# Editing an antibody Fv against a heavy-metal-associated domain

The target was a heavy-metal-associated domain-containing protein from Eubacteriales, and the sequence used may be just one domain of it.

Target sequence: MQKKFKIEVDCANCAAKIETAIKALPGVKNASVSFMAQKLLLEADDDKFDAVLKDAVKTAKKVEPDFEIEL

Starting antibody Fv: VH: QVQLVQSGGGLVQPGGSLRVSCAASGFTFSDYTMDWVRQAPGKGFEWVGRSRKERSNYTTEYAASVRGRFTISRHTSEDLLYLELNTVKTEDTAVYFCARLSRMESPSGNVSFALDIWGQGTMVTVSS VL: DIQMTQSPSSVSASVGDRVIITCRASQGIRTLVAWYQQKPGRAPRLLIYDASTLQSGVPSRFSGRGSGTEFTLTINSLQPEDFATYYCQQGYDFPMTFGGGTKVEIK

The predicted pose of the binder on its target:
């Protein structure tokens, strides 16, 4: 399963750090965090997607506390 | 009409405190991140800090030069933004501007952020 | 912090002249540059964002270009109302930073 989410991140370097951290998580098949598009792309197995998404959001906020996402 | 109207400011002694206010009108204040930017006499601009929008729980951020001394807050029901300057130094002497940070889209679909609405500025003078 | 270096610091020009202002970043910042105009005693006005996109209400005689580390603001036919100080600003990394300004004066 692959989904895109609207996000807010207010610096391009911040987006790059978040993307690197999410790509390192267990169960993430693909991820991108685009500052220019203000979007998170996440790919994971269908049966694990919700759990991987929760981990990705938690990780993003740990890296940048001001990270926002529309779920 | 979208506008930011500032008040407060004036003369303060080193080590003292002062509050500058910024009143928003013509837009949904809670939807926008708001910045403080200062301009020392005859100088360029220095970013001071920000209050993020309601969706970001109004979290704040500060420049290293003012962190621990300045506080940004909102009176959300009155659409007011505050900057409290504490333990001020002579190098804090500047015109202080509040500004709205807006999400901008280019024709290519690229997103960037810019300060699209500015208050008129408030002079703060730190002098003995 | 990312340093933004503007040149020239001032320029004397006549109405109708073409004025070019340069801003250099201390590292690559893609196209994440805004340009502002400030008249004495006044608040700045946003002119350009994302290096080259004009803000609504800004005359077409203003143009911007650049990417990476080098950016320019051009005023193609200077008008009396264009005598002001111009600032670039990077929005790539926190904290945002501004160039030192370019004062455009009447010759």

Numbering runs sequentially along each chain, without an antibody numbering scheme. Nothing was measured in the lab: all structures and binding effects were computational predictions.

The site included the target's strand residue E8, the loop V9 to C11 and the helical stretch A12 to C14. Around these lay F35, M36 and Q38, along with E64, D66 and E68.

Initially, heavy-chain R50, R52, K53 and R55 in CDR-H2 formed salt bridges with target D10, D66, E8 and E68, respectively. CDR-H3 and CDR-L1 covered target F35 and M36, while CDR-L3 met A12 and N13. Each mutant was compared with the template, meaning the best design up to that point.

## 1. Heavy-chain F113W

Heavy-chain F113W, in CDR-H3, was predicted to be tolerated, with no clear gain. The phenylalanine had rested against target E8, D10 and F35, and the larger tryptophan also reached V9 and Q38. The contacts did not explain why this wider coverage brought no benefit, and the template stayed as it was.

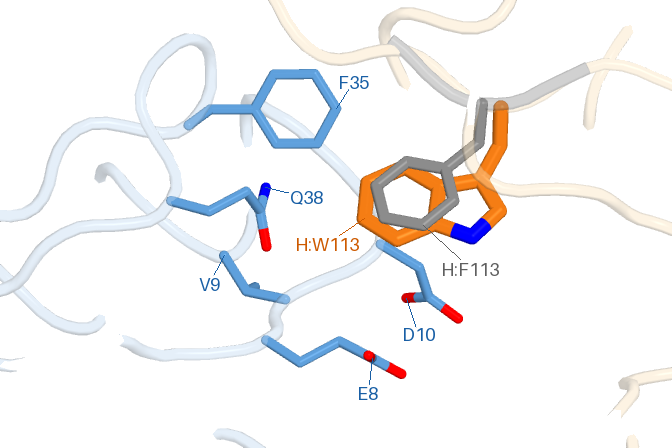
Heavy-chain F113W beside target E8, V9, D10, F35 and Q38, with the old side chain in gray, the new one in orange and target residues in blue. In every panel, a dashed line is a polar contact in that particular model; the text counts only contacts that most of the models share.

## 2. Heavy-chain S56H and L101F

With heavy-chain S56H in CDR-H2 and L101F in CDR-H3, the modelled interface improved. S56 had hydrogen-bonded to target E68, whereas histidine only grazed E8, D66 and E68. L101 had made no lasting contact, and phenylalanine just reached target D10. Heavy-chain R55 also gained a salt bridge with target E8.

The larger rings may have filled space or repositioned their neighbours, but neither edit could be credited alone. Both entered the template.

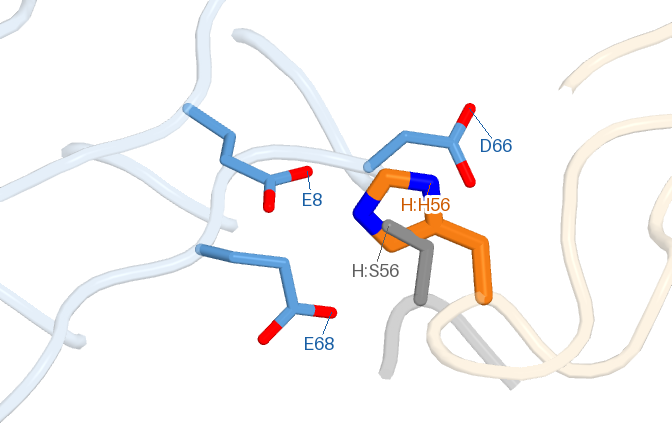
Heavy-chain S56H with target E8, D66 and E68.

## 3. Heavy-chain N110F

Heavy-chain N110F, in CDR-H3, left predicted binding about the same. Both side chains lay against target M36. Light-chain F94 gained contact with target D10 and C11, while heavy-chain V111 and light-chain R30 lost their packing with M36. Aromatic rings often suit methionine, but here the gains and losses may have cancelled. The edit was not kept.

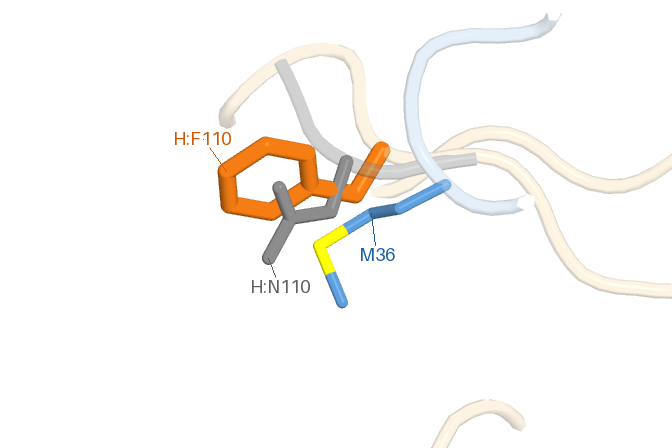
Heavy-chain N110F next to target M36.

## 4. Heavy-chain T59I

The CDR-H2 edit heavy-chain T59I was expected neither to help nor to hurt. Neither threonine nor isoleucine touched the target consistently, so the added hydrophobic surface apparently had no partner. Heavy-chain R52 picked up a salt bridge with target D10 without evident benefit, and T59 remained.

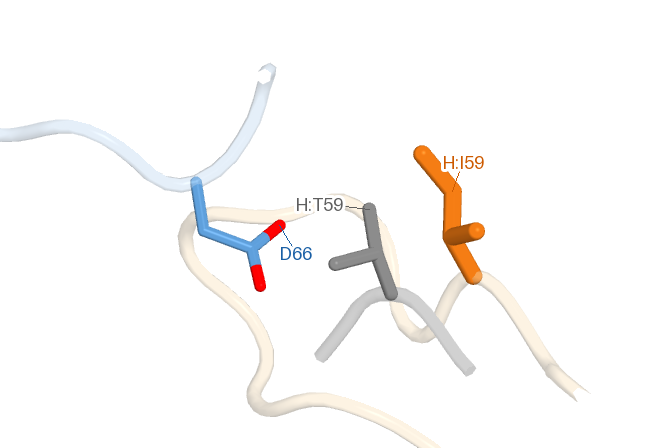
Heavy-chain T59I with target D66.

## 5. Heavy-chain R50P

Heavy-chain R50P, in CDR-H2, was predicted to be neutral. Despite its salt bridge in the starting design, R50 only brushed target D10 in this template, which may be why it could be replaced by a proline with no stable contact. Light-chain F94 settled against target D10, C11 and C14, and light-chain R30 lost contact with M36. The template kept R50.

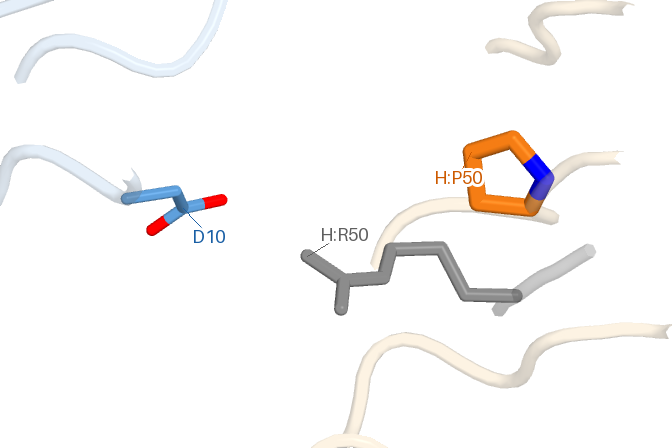
Heavy-chain R50P near target D10.

## 6. Heavy-chain F113W

Heavy-chain F113W, now made alongside H56 and F101, was predicted to be advantageous. In this template F113 contacted only target D10 and F35, and tryptophan extended that to E8, V9 and Q38. Heavy-chain H56 gained a hydrogen bond to target E68, and heavy-chain R103 replaced R55 in a salt bridge with E8. Light-chain L32 lost contact with target M36.

The broad indole ring plausibly suited this mixed polar and nonpolar surface. Since the same edit had been neutral in mutant 1, its value seemed to depend on the earlier heavy-chain edits. W113 was carried forward.

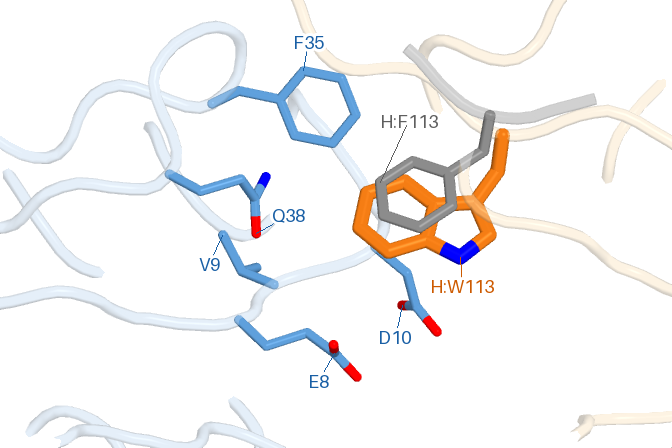
Heavy-chain F113W among target E8, V9, D10, F35 and Q38.

## 7. Light-chain T31S

Light-chain T31S, in CDR-L1, made little difference to the modelled interface. Both residues only skimmed target M36, so the deleted methyl group probably contributed little. Heavy-chain K53 gained a salt bridge with target E68, and heavy-chain V111 lost its packing with M36. The template was unchanged.

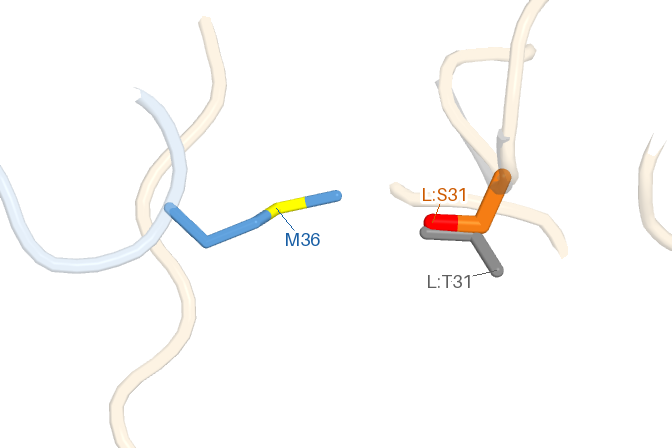
Light-chain T31S near target M36.

## 8. Heavy-chain R52W and light-chain Y92F

The modelled interface deteriorated sharply with heavy-chain R52W in CDR-H2 and light-chain Y92F in CDR-L3. Tryptophan still lay against target D66 but could not reproduce the arginine's salt bridge. F92 preserved the backbone hydrogen bonds to target A12 and N13 and the packing with A12, but lost the packing with N13.

Leaving an aspartate without its positive partner was a plausible cost, although the edits were not separated. Both were discarded.

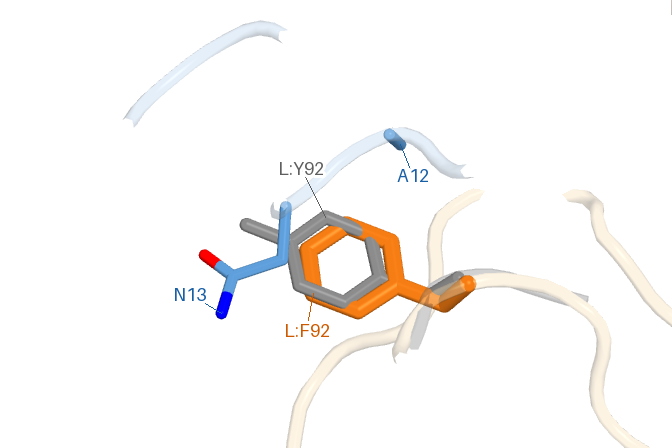
Light-chain Y92F with target A12 and N13.

## 9. Heavy-chain W113N

Heavy-chain W113N was predicted to be severely damaging. Tryptophan's spread across target E8, V9, D10, F35 and Q38 gave way to a hydrogen bond with the D10 backbone, and heavy-chain F101 lost its packing with D10. Heavy-chain R55 regained its salt bridge with E8 and light-chain L32 returned to M36, but this did not compensate. A small amide probably could not fill the space of an aromatic ring, and W113 stayed.

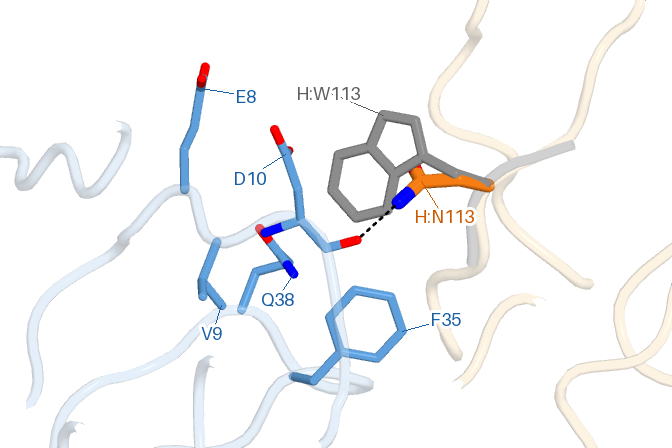
Heavy-chain W113N with target E8, V9, D10, F35 and Q38.

## 10. Light-chain Y92L

Light-chain Y92L was expected to hurt binding. Like tyrosine, leucine lay against target A12 and N13 and made backbone hydrogen bonds to them, and heavy-chain K53 even gained a salt bridge with target E68. These contacts did not account for the decline, though a flat ring may fit this helical surface better than a branched chain. Y92 was retained.

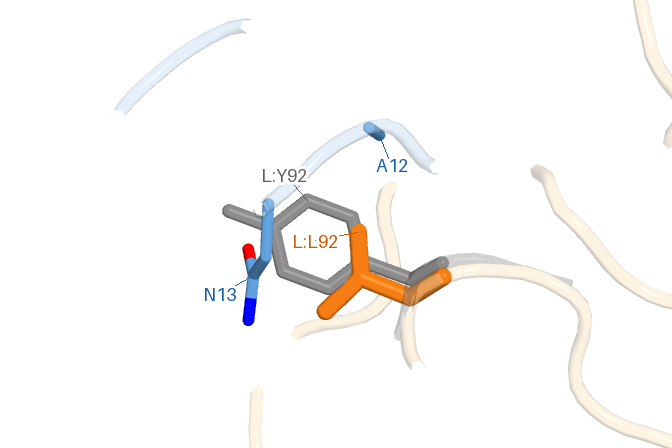
Light-chain Y92L beside target A12 and N13.

## 11. Light-chain F94R

With light-chain F94R, in CDR-L3, the modelled interface improved greatly. Phenylalanine had made only glancing contact with target C11. Arginine rested against C11 and formed salt bridges with target D10 and E64, while heavy-chain V111 lost its packing with M36.

The long, positively charged side chain probably suited this spot because it could pass the cysteine and reach the carboxylates. R94 joined the template.

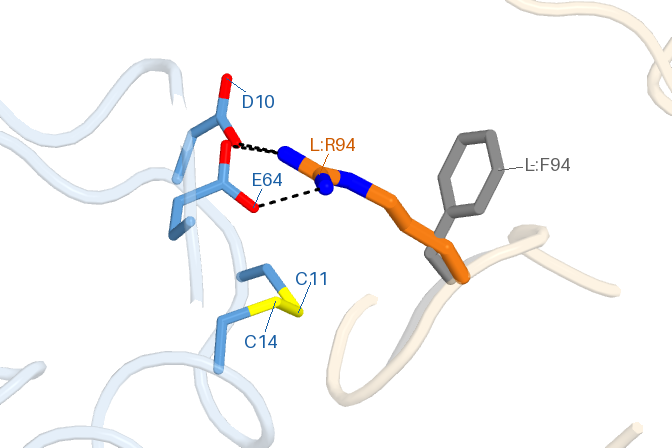
Light-chain F94R with target D10, C11, C14 and E64.

## 12. Heavy-chain N110V and light-chain R94F

Together, heavy-chain N110V and light-chain R94F were expected to hurt binding badly. Valine touched target M36, as asparagine had. Restoring F94 removed the salt bridges with target D10 and E64 and left only a faint contact with C11. Because mutant 11 had isolated that position, the reversion was the likely cause, and the effect of N110V remained unknown. Neither edit was kept.

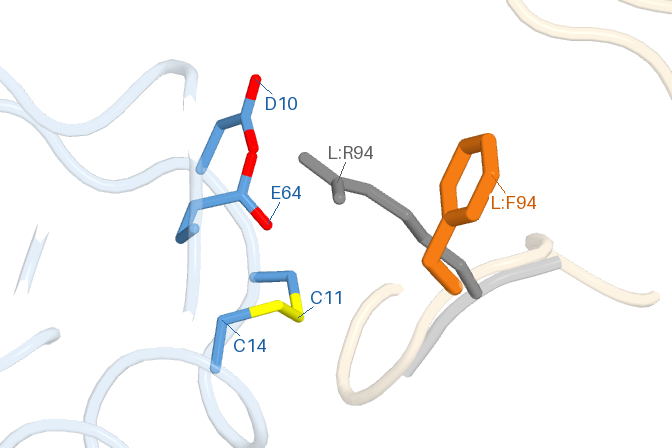
Light-chain R94F with target D10, C11, C14 and E64.

## 13. Heavy-chain R55K

Heavy-chain R55K, in CDR-H2, was predicted to be tolerated without being an advance. Lysine preserved both the packing and the salt bridge with target E68, suggesting that either long, positive side chain could serve here. The template kept arginine.

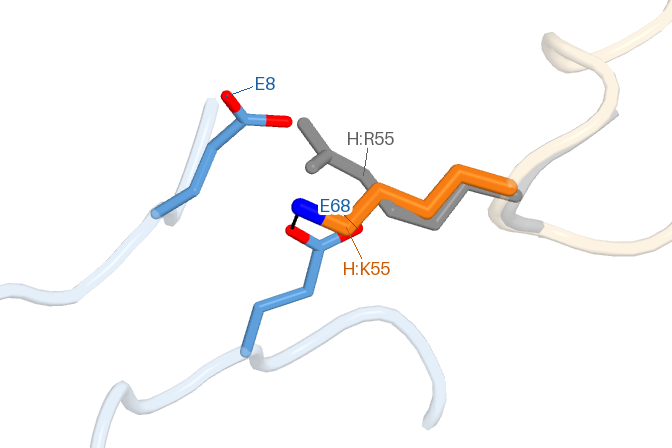
Heavy-chain R55K near target E8 and E68.

## 14. Light-chain D50E

The modelled interface held steady after light-chain D50E in CDR-L2. Aspartate and glutamate each made only marginal contact with target M36. Lengthening the acid found it no new partner, and the edit was set aside.

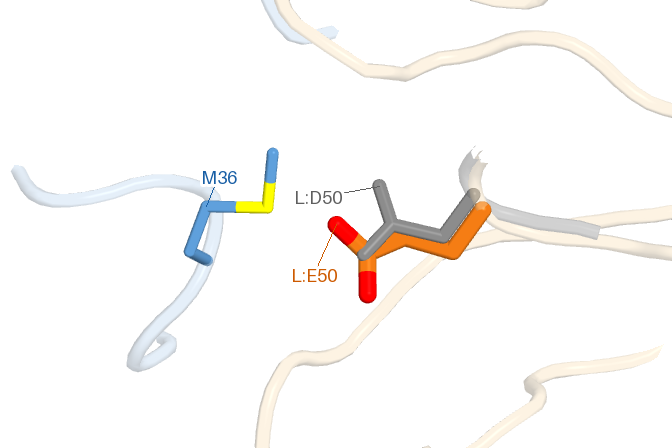
Light-chain D50E near target M36.

## 15. Light-chain Y92R

Light-chain Y92R was predicted to be damaging. The backbone hydrogen bonds to target A12 and N13 survived, but the packing with both disappeared. Unlike R94, this arginine formed no salt bridge. Taken with Y92L, the result suggested that tyrosine's shape mattered beyond its backbone bonds, and it stayed in the template.

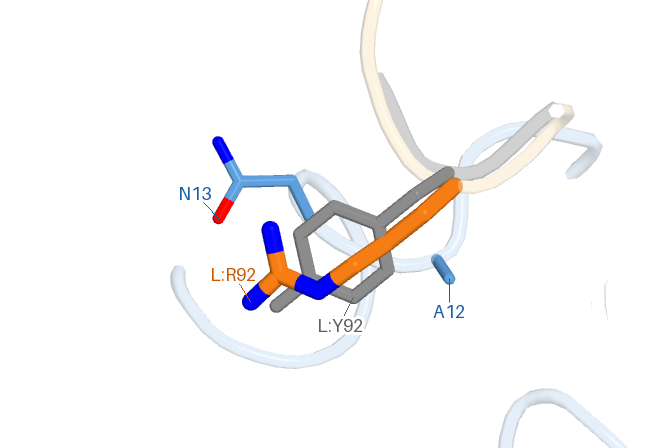
Light-chain Y92R beside target A12 and N13.

## 16. Heavy-chain R103G and light-chain L32D

Combining heavy-chain R103G in CDR-H3 with light-chain L32D in CDR-L1 was predicted to be highly damaging. R103 had formed a salt bridge with target E8, and L32 had rested against target F35. The mutant could not be placed reliably on the target, so its new contacts were unknown.

Glycine removed a positive charge and may have loosened the loop, while aspartate put a negative charge where a hydrophobic contact had been. Either or both could have been responsible, and both were rejected.

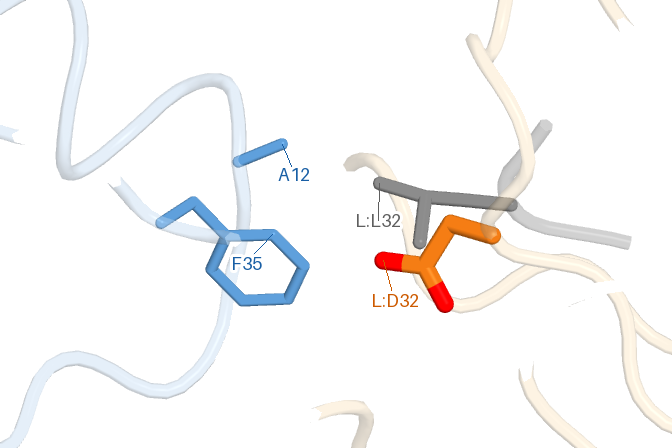
Light-chain L32D with target A12 and F35.

## 17. Heavy-chain F101N

Heavy-chain F101N made the modelled interface deteriorate substantially. Phenylalanine had by now settled against target D10, whereas asparagine made no persistent contact. Heavy-chain R103 also lost its salt bridge with target E8, so the ring may have supported CDR-H3 as well as touching the target. F101 was kept.

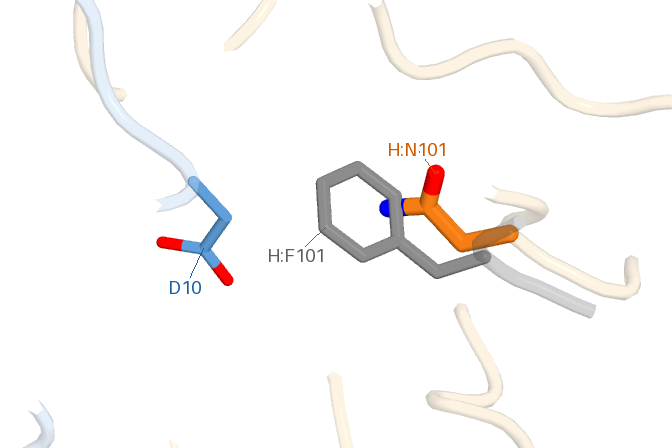
Heavy-chain F101N near target D10.

## 18. Heavy-chain G109F

For heavy-chain G109F, in CDR-H3, predicted binding was essentially unchanged. Phenylalanine, like glycine, hardly reached target M36, so the added bulk apparently lay outside the interface. The edit was not adopted.

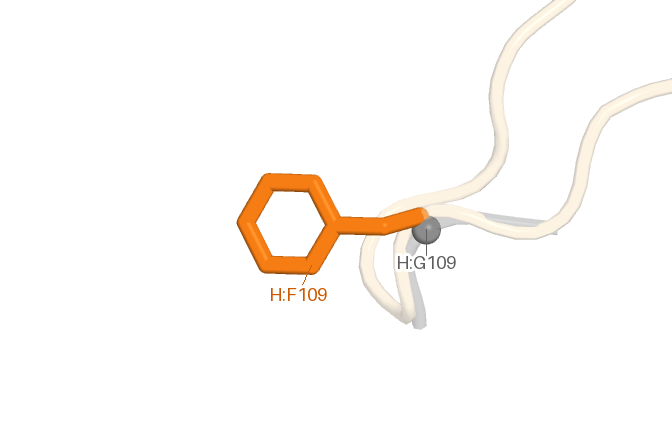
Heavy-chain G109F, with no target residue close enough to be drawn.

## The final design and what the target wants

The best design overall was mutant 11, carrying heavy-chain S56H, L101F and F113W and light-chain F94R. Its predicted binding was far better than that of the starting Fv, and its interface was modelled with confidence.

Final Fv: VH: QVQLVQSGGGLVQPGGSLRVSCAASGFTFSDYTMDWVRQAPGKGFEWVGRSRKERHNYTTEYAASVRGRFTISRHTSEDLLYLELNTVKTEDTAVYFCARFSRMESPSGNVSWALDIWGQGTMVTVSS VL: DIQMTQSPSSVSASVGDRVIITCRASQGIRTLVAWYQQKPGRAPRLLIYDASTLQSGVPSRFSGRGSGTEFTLTINSLQPEDFATYYCQQGYDRPMTFGGGTKVEIK

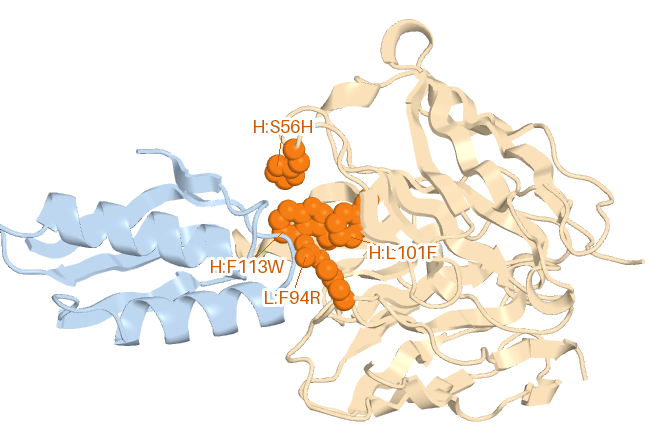
The whole final complex, with the target in pale blue, the binder in pale orange and side chains that differ from the start as orange spheres.

The predictions favored long, positive side chains within reach of the target's acids. The clearest case was light-chain R94, bridging to D10 and E64. In the heavy chain, R52 paired with target D66, K53 and R103 with E8, and R55 with E68, where lysine served equally well. Heavy-chain H56 added hydrogen bonds to E68 and the D66 backbone.

They also favored aromatic rings at heavy-chain 113, covering target E8 to D10, F35 and Q38, at heavy-chain 101 against D10, and at light-chain 92, where tyrosine lay along A12 and N13. Light-chain L32 against target F35, light-chain D93 bonded to N13, and the heavy-chain V111 backbone bond to M36 rounded out the main contacts.

The predictions argued against small polar replacements for the heavy-chain rings, leucine or arginine at light-chain 92, and giving up light-chain R94. Heavy-chain R52 and R103 and light-chain L32 also looked safer left alone, though each was changed only in a paired edit. Edits at the fringe of target M36 offered no predicted gain.